The target is Hypoxic response protein 1 from Planctomycetia.

Target sequence: MKLKDVMTTHVRGISADESVRNAAEAMSQMQVGSLPVFRDGKPIGIITDRDIVVRCVAAGLDCSQTPCRQAMTGELITLPETTDIEAAASAMEERQIRRLLVTGENYDIVGIVSVGDIAANSGSQKVCAELIERMSVPAEPVRFEAVQ

Starting minibinder sequence: PNSFKFDGQTYVQTAEIKTDKEKYLLIVDVVDNNGNEYYVEVEQIDDVVFFFLNDKETKKFVANVASFELESPEKLSFDQLYQIYQIFLERYR

Structure prediction before any mutation:
């Protein structure tokens, strides 16, 4: 089973500088819970309906004036749509990420996959166990005192 | 030679790291197992350092191969970007 078999399709990106309100409107129109976020033609994040609720609405911010880059999740990788779901799960565990963007043959973003999408569509207890383990430990940011 | 793994491919650095002062990023020339040529842009955007893989001939985006969250969006020095590249190599060799 490959990423293209489990991914959310019909994704359209949004600019990092567009408002969170515009992202919410696009999610509603497209019937999706997340969108890839772009800057200068490159995917730099994923914004979700949960991000909007938690990072904009609950934070008391004006969603019409808050740019997507302020509310989005910036940690991501991209993988080709032909990638096996077990390989994708291993990559997500290795990189400590909960979502990834899926590229097509021309490197365009064609889908979004979550840990939940892989778990829900996996018949393997090993894949499910790896995903559950990942969901229990959030990623730590790079600390420059520890780097330097 | 410096190398990293991504999506079943090994990418090997083929030249010394370049600095692009105008775009404020590092450029790392690499080649995959099949001899295809790429470059990686190591770029800070807000509180994240991204590793964008690009086709060397067309200059088109190919993949995000890694990203590293920082404690703050404060602009890193090029020396600090080099250090993040070393962390990337250590993790994904």
């Amino acid at each position: 089973m490959k990423l293209k078999d489990v991914m959310t399709t019909h994704v359209r990106g949004i600019s990092a500088d567009e408002s969170v309100r515009n992202a919410a409107e696009a999610m509603s129109q497209m019937q999706v819970g997340s969108l890839p976020v772009f800057r200068d033609g490159k995917p730099i994040g994923i914004i979700t309906d949960r991000d909007i609720v938690v990072r904009c609405v609950a934070a008391g911010l004006d969603c019409s004036q808050t740019p997507c880059r302020q509310a989005m999740t910036g940690e991501l990788i991209t993988l080709p749509e032909t990638t096996d779901i077990e390989a994708a799960a291993s990559a997500m565990e290795e990189r400590q990420i909960r979502r990834l963007l899926v590229t097509g043959e021309n490197y365009d973003i064609v889908g979004i996959v979550s840990v939940g999408d892989i778990a829900a569509n996996s018949g393997s207890q090993k894949v499910c166990a790896e995903l559950i383990e990942r969901m229990s430990v959030p990623a730590e940011p790079v600390r420059f005192e520890a780097v330097q | 030679p410096n190398s990293f793994k991504f999506d079943g491919q090994t990418y090997v650095q083929t030249a010394e790291i370049k600095t692009d002062k105008e775009k404020y990023l590092l450029i790392v020339d690499v080649v995959d197992n099949n001899g295809n040529e790429y470059y990686v842009e190591v770029e800070q955007i807000d509180d994240v350092v991204f590793f964008f893989l690009n086709d060397k001939e067309t200059k088109k985006f190919v993949a995000n191969v890694a990203s590293f969250e920082l404690e703050s969006p404060e602009k890193l020095s090029f020396d600090q970007l080099y250090q993040i590249y070393q962390i990337f190599l250590e993790r994904y060799r």

All structures and binding effects described here are computed predictions, not laboratory measurements.

## Mutant 1: positions 52 and 67

The binder takes F to N at position 52 and S to M at position 67. F52 rests against target K42 and I44, while S67 hydrogen-bonds to the backbone of target L76. Computed binding for the pair is far weaker, and the starting design remains the parent sequence. The mutant cannot be placed reliably on the target. Losing either the aromatic packing or the small hydrogen-bonding side chain could be responsible.

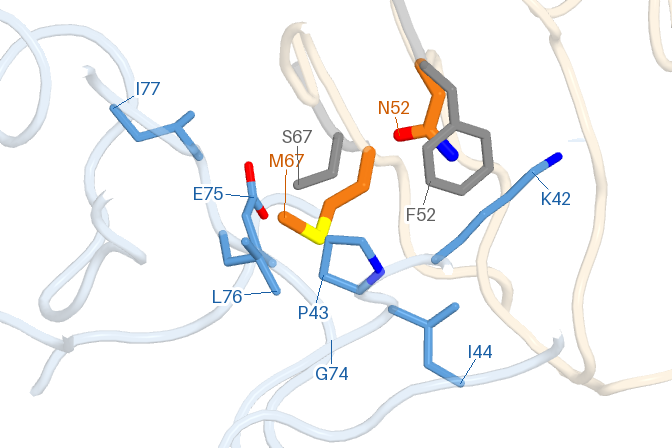
Mutations at 52 (F to N) and 67 (S to M) near target K42, I44 and L76, with old side chains gray, new ones orange and target residues blue. Throughout, dashed lines are the polar contacts of just the one model drawn; the text goes by what most predictions agree on, which may be fewer bonds.

## Mutant 2: positions 50 and 84

Next come F to H at position 50, a strand site against target I44 and G74, and I to V at position 84, a helix site against target F144. With both in place, the binder is predicted to outbind the parent sequence, and both are carried forward. H50 still packs against I44 and adds a hydrogen bond to its backbone, while V84 keeps the F144 contact. A ring that can also hydrogen-bond plausibly suits this exposed backbone, though neither mutation is tested alone.

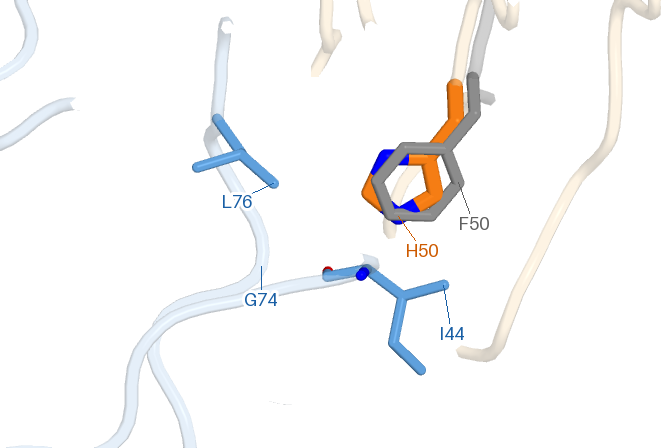
F to H at position 50, with target I44, G74 and L76.

## Mutant 3: positions 43 and 76

E to R at position 43 replaces a residue grazing target R39 and K42, and L to F at position 76 enlarges one lying against target F144. Introducing them lowers the predicted affinity. R43 forms a salt bridge with target D40 but sits near the positive R39. F76 still meets F144, while binder E71 loses its salt bridge to target R143. Charge repulsion or a disturbed loop may explain the drop.

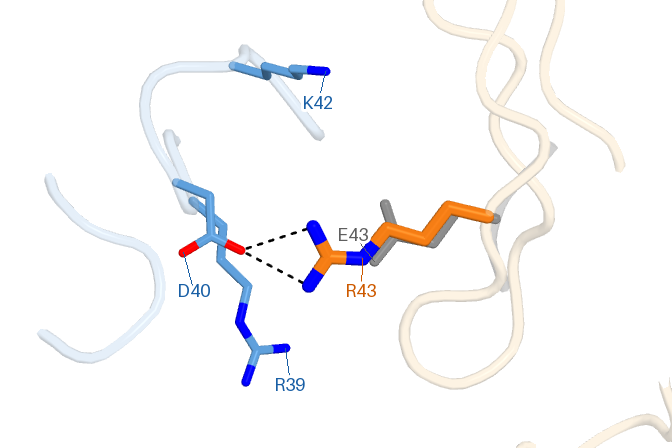
E to R at position 43, with target R39, D40 and K42.

## Mutant 4: positions 5 and 92

This mutant combines K to I at position 5 with Y to L at position 92. K5 only brushes target R95, whereas Y92 lies against both E94 and R95 on a target helix. Computed binding is essentially unaltered, so the parent sequence stays. I5 makes no lasting contact and L92 scarcely reaches R95, which suggests the tyrosine's packing is dispensable.

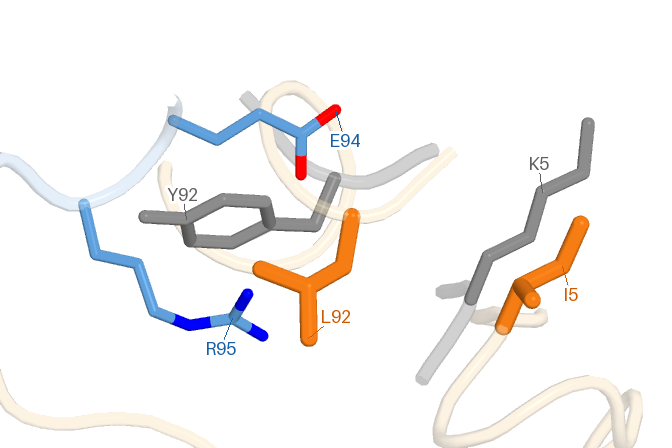
Mutations at 5 (K to I) and 92 (Y to L), with target E94 and R95.

## Mutant 5: position 62

V to L at position 62 lengthens a strand residue that leans on target Y107. With leucine in place, the binder is expected to match the parent sequence, which is retained. L62 meets the same ring, and binder K60 picks up contacts with target N106 and Y107. Valine apparently supplies enough bulk already.

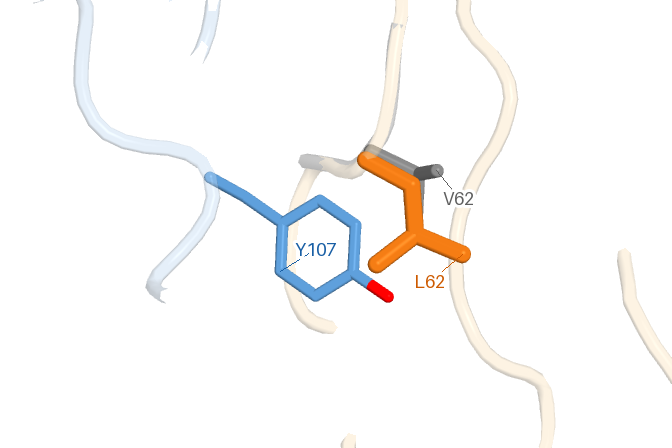
V to L at position 62, beside target Y107.

## Mutant 6: positions 63 and 71

Here the mutations are A to F at position 63 and E to H at position 71. A63 just reaches target T78, and E71 forms the salt bridge with target R143. Together they reduce the modelled affinity. F63 packs against target P80 and Y107, while H71 hydrogen-bonds to R143 and pairs with the backbone of target V142. These contacts may not repay the lost charge pair, or position 63 may tolerate bulk poorly.

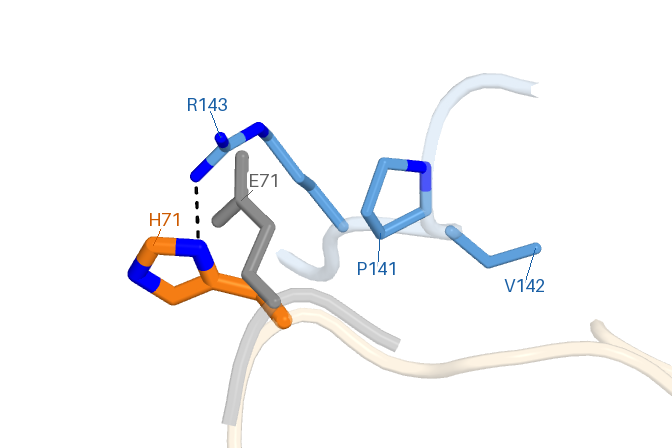
E to H at position 71, with target P141, V142 and R143.

## Mutant 7: positions 67 and 92

S to L at position 67 comes with Y to W at position 92. S67 nestles against target E75 and L76, bonding to the latter's backbone, and Y92 contacts target E94 and R95. The computation gives much weaker binding. No dependable complex emerges, as in the earlier mutant lacking S67. That hints at a need for a small polar residue there, although each case includes a second mutation.

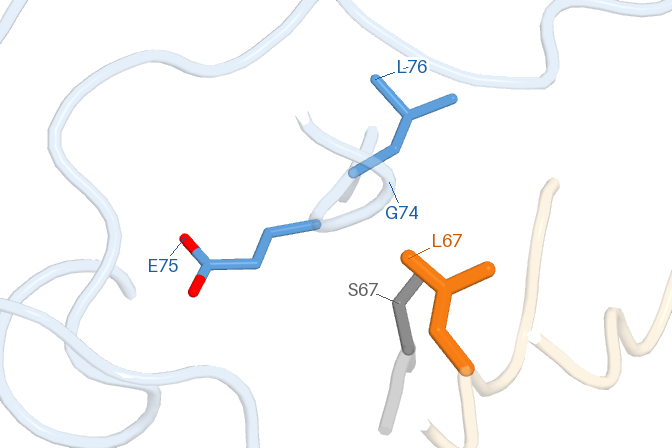
S to L at position 67, with target G74, E75 and L76.

## Mutant 8: position 64

N to V at position 64 changes a residue whose backbone hydrogen-bonds to target T78. With valine there, the binder is predicted to bind more tightly than the parent sequence, and the mutation is carried forward alongside H50 and V84. V64 preserves the backbone bonds and adds packing against target L76, I77 and T78. Valine favors strand geometry, so it probably supports the pairing while covering a nonpolar patch.

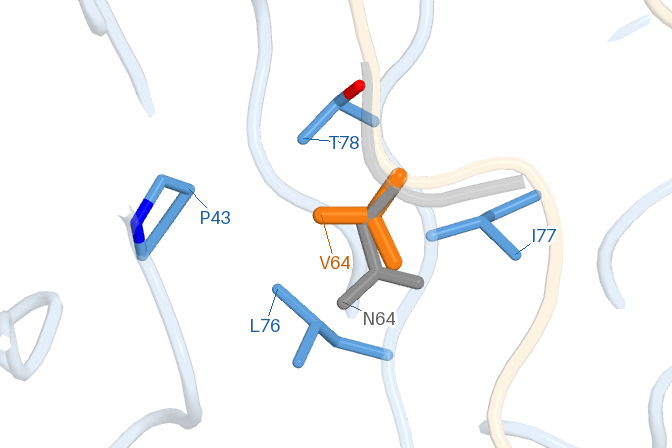
N to V at position 64, with target P43, L76, I77 and T78.

## Mutant 9: positions 45 and 64

I to Y at position 45 is paired with V to H at position 64. I45 sits against target R39 and I44, and V64 against target L76 through T78. Introducing the pair lowers the expected affinity. Y45 additionally reaches target R69, and H64 bonds to the L76 backbone but no longer packs against T78. Binder H50 loses its hydrogen bond and E43 its salt bridge to target K42, so the larger rings may unsettle neighboring contacts.

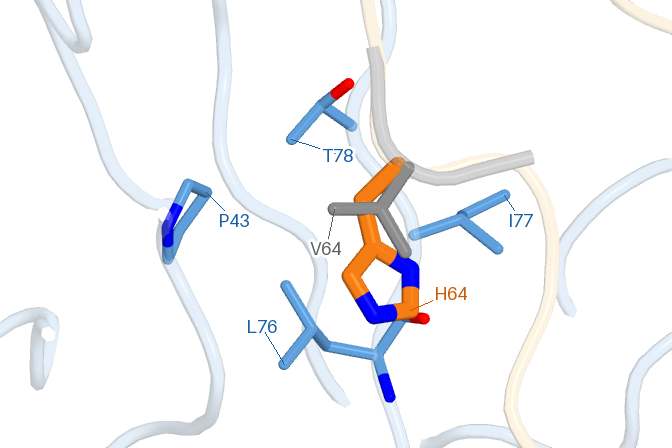
V to H at position 64, with target P43, L76, I77 and T78.

## Mutant 10: position 63

A to K at position 63 puts a long, charged side chain where alanine skims target T78. Computed binding is far weaker. K63 also only skims T78, and the small contact shifts around binder residues 5 to 7 do not explain so large a loss. Lysine may be hard to accommodate beside the paired strands.

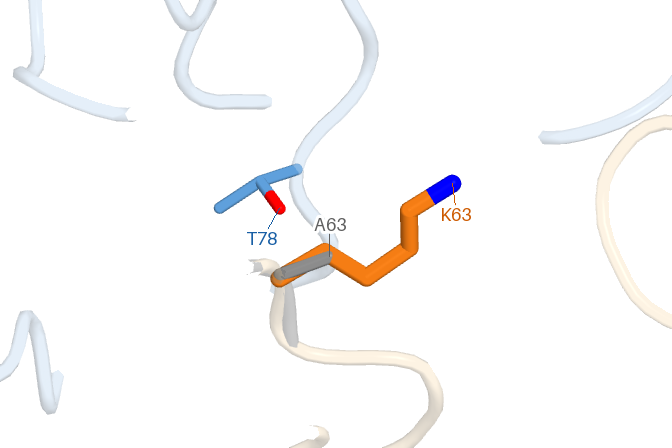
A to K at position 63, beside target T78.

## Mutant 11: position 46

D to W at position 46 alters a loop residue in glancing contact with target R69. With tryptophan in place, the binder is predicted to equal the parent sequence, which stands. W46 engages R69 no more than aspartate does, suggesting that this site lies at the rim of the interface.

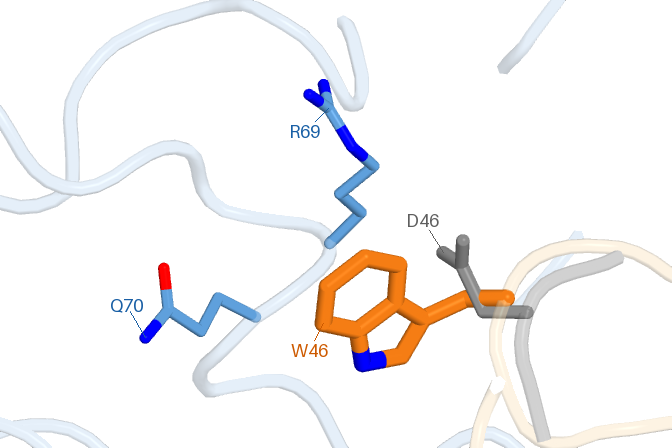
D to W at position 46, with target R69 and Q70.

## Mutant 12: position 62

V to T at position 62 swaps a methyl for a hydroxyl in the residue touching target Y107. The mutation leaves the predicted affinity about level and is not kept. T62 still contacts the ring. Since valine, leucine and threonine all serve, modest packing seems sufficient here.

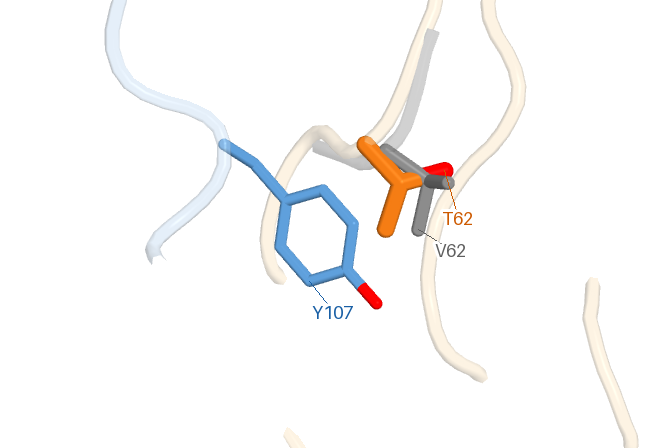
V to T at position 62, beside target Y107.

## Mutant 13: positions 76 and 92

L to F at position 76 returns, now with Y to R at position 92. Binder L76 contacts target F144, and Y92 contacts target E94 and R95. Computed binding is weaker. R92 lies against the like-charged R95, and F76 shifts to target A146. Binder E69 moves its backbone pairing from target V142 to F144 and takes over the R143 salt bridge from binder E71. Either repulsion or this slip in register could be costly.

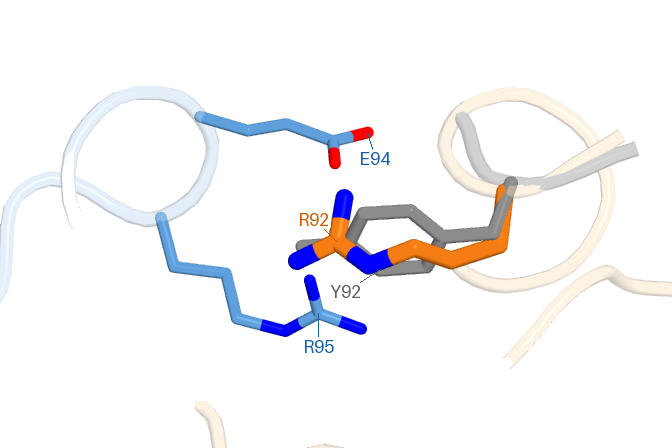
Y to R at position 92, with target E94 and R95.

## Mutant 14: position 80

Q to E at position 80 adds a charge to a helix residue resting on target F144. With glutamate there, modelled binding matches that of the parent sequence, which is kept. E80 makes the same contact, probably through the methylene groups that both side chains share.

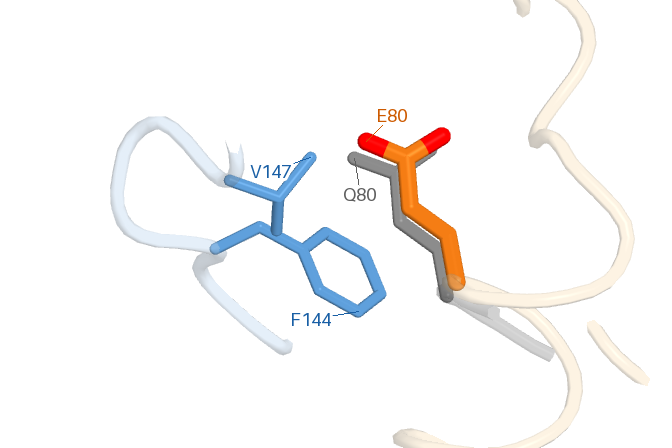
Q to E at position 80, with target F144 and V147.

## Mutant 15: positions 69 and 80

E to K at position 69 accompanies Q to F at position 80. E69 lies against target P141 and the like-charged E75 and pairs with the V142 backbone, while Q80 touches target F144. Introducing both roughly preserves the predicted affinity, and neither is adopted. K69 retains only the E75 contact, and F80 stays on F144. Relief of repulsion may be offset by the lost contacts.

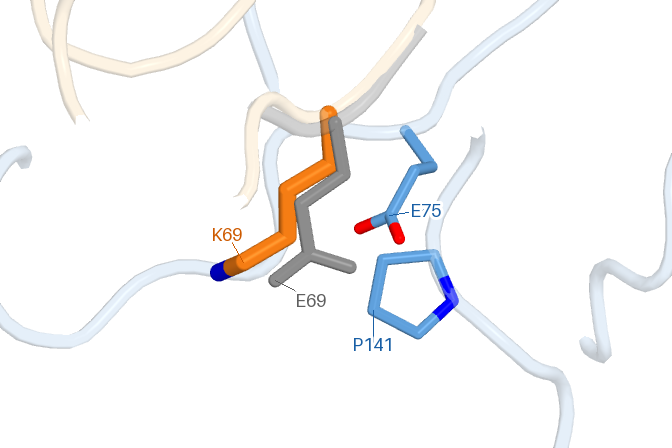
E to K at position 69, with target E75 and P141.

## Mutant 16: positions 61 and 63

This mutant carries F to K at position 61 and A to Q at position 63. F61 covers target K42 and P43, and A63 lightly touches target T78. Computed binding falls sharply. There is no trustworthy arrangement from which to read new contacts. Replacing a ring with a positive charge beside K42 could hurt, but so could enlarging residue 63.

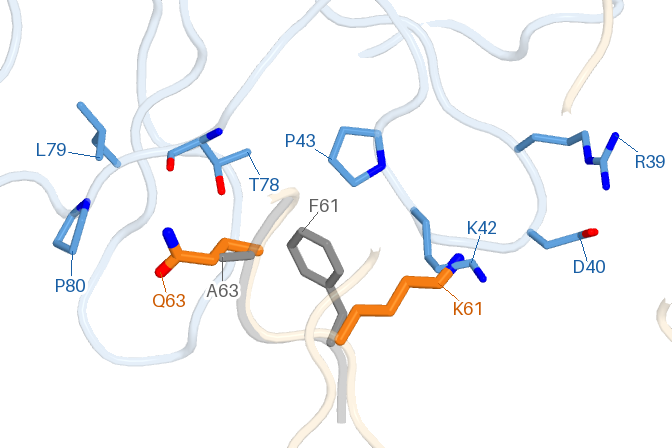
Mutations at 61 (F to K) and 63 (A to Q), overlaid on the earlier design's pose, near target K42, P43 and T78.

## Mutant 17: positions 76 and 80

L to R at position 76 and Q to I at position 80 both replace neighbors of target F144. With these in place, the binder is expected to perform like the parent sequence, which stays. Neither new residue holds a persistent contact, and the binder loses its backbone bond to target V142 and its salt bridge to R143. This target loop may therefore contribute less than its contacts suggest.

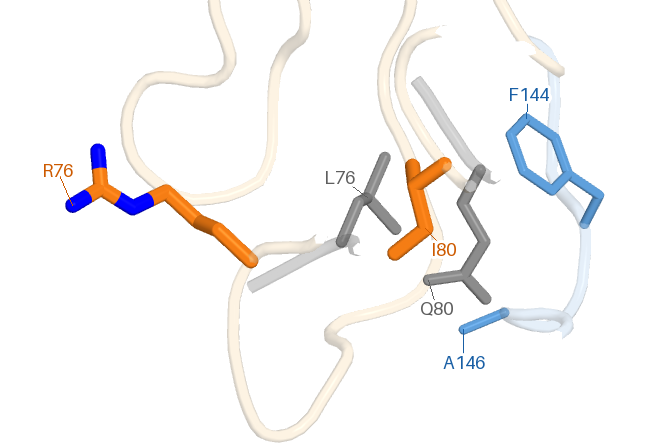
Mutations at 76 (L to R) and 80 (Q to I), with target F144 and A146.

## Mutant 18: positions 46 and 69

D to Q at position 46 joins E to Y at position 69. D46 hardly reaches target R69, while binder E69 contacts target E75, P141 and V142. The mutations lower the predicted affinity. Q46 packs against R69 and bonds to its backbone. Y69 bonds to the target G74 backbone and reaches R143, and its own backbone pairs with F144 instead of V142. The same slip appears in mutant 13 and may outweigh the added contacts.

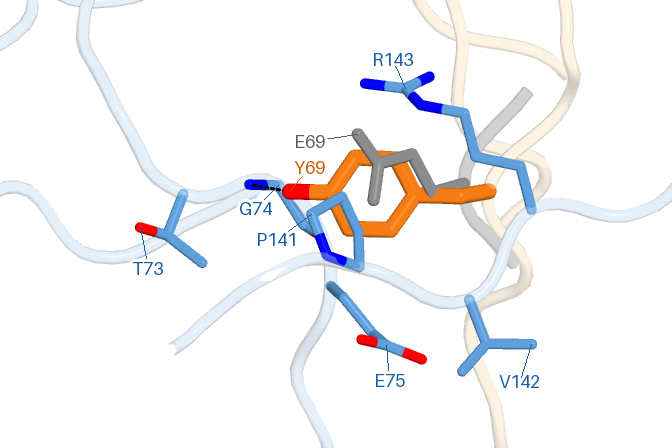
E to Y at position 69, with target G74, E75, P141, V142 and R143.

## The best design and what the target favors

The best design is mutant 8, which carries F to H at position 50, N to V at position 64 and I to V at position 84. It is predicted to bind far better than the start, with a confidently modelled interface.

Its sequence: PNSFKFDGQTYVQTAEIKTDKEKYLLIVDVVDNNGNEYYVEVEQIDDVVHFFLNDKETKKFVAVVASFELESPEKLSFDQLYQVYQIFLERYR

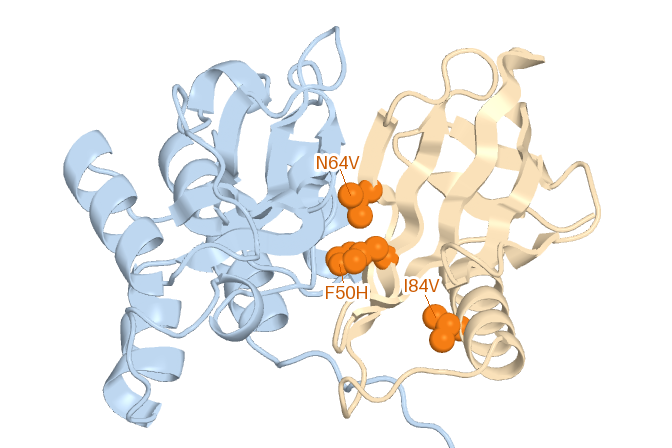
The whole complex, with the target pale blue, the binder pale orange and side chains that differ from the start as orange spheres.

The predictions favor a binder strand that pairs with the target backbone at T78. On that strand, the clearest preferences are for a compact, branched hydrophobe at 64 and for alanine at 63, where every larger replacement accompanies a loss, though only lysine is tested alone. A small hydrogen-bonding residue at 67 also looks valuable.

Against target K42, P43 and I44, the favored binder has aromatic residues at 52 and 61, isoleucine at 45 and histidine at 50, with glutamates at 41 and 43 facing the target's positive charges. Valine at 84 meets target F144. These preferences rest on paired mutations or modelled contacts, so they are less certain.

Binder positions 46, 62 and 80 appear tolerant, and 92 can do without its ring. The predictions argue against enlarging 63 and, more tentatively, against bulk at 67, positive charges beside target R39, K42 or R95, and aromatic residues at 69 or 76. Added contacts seem to help only when the existing backbone pairing and its neighbors are left intact.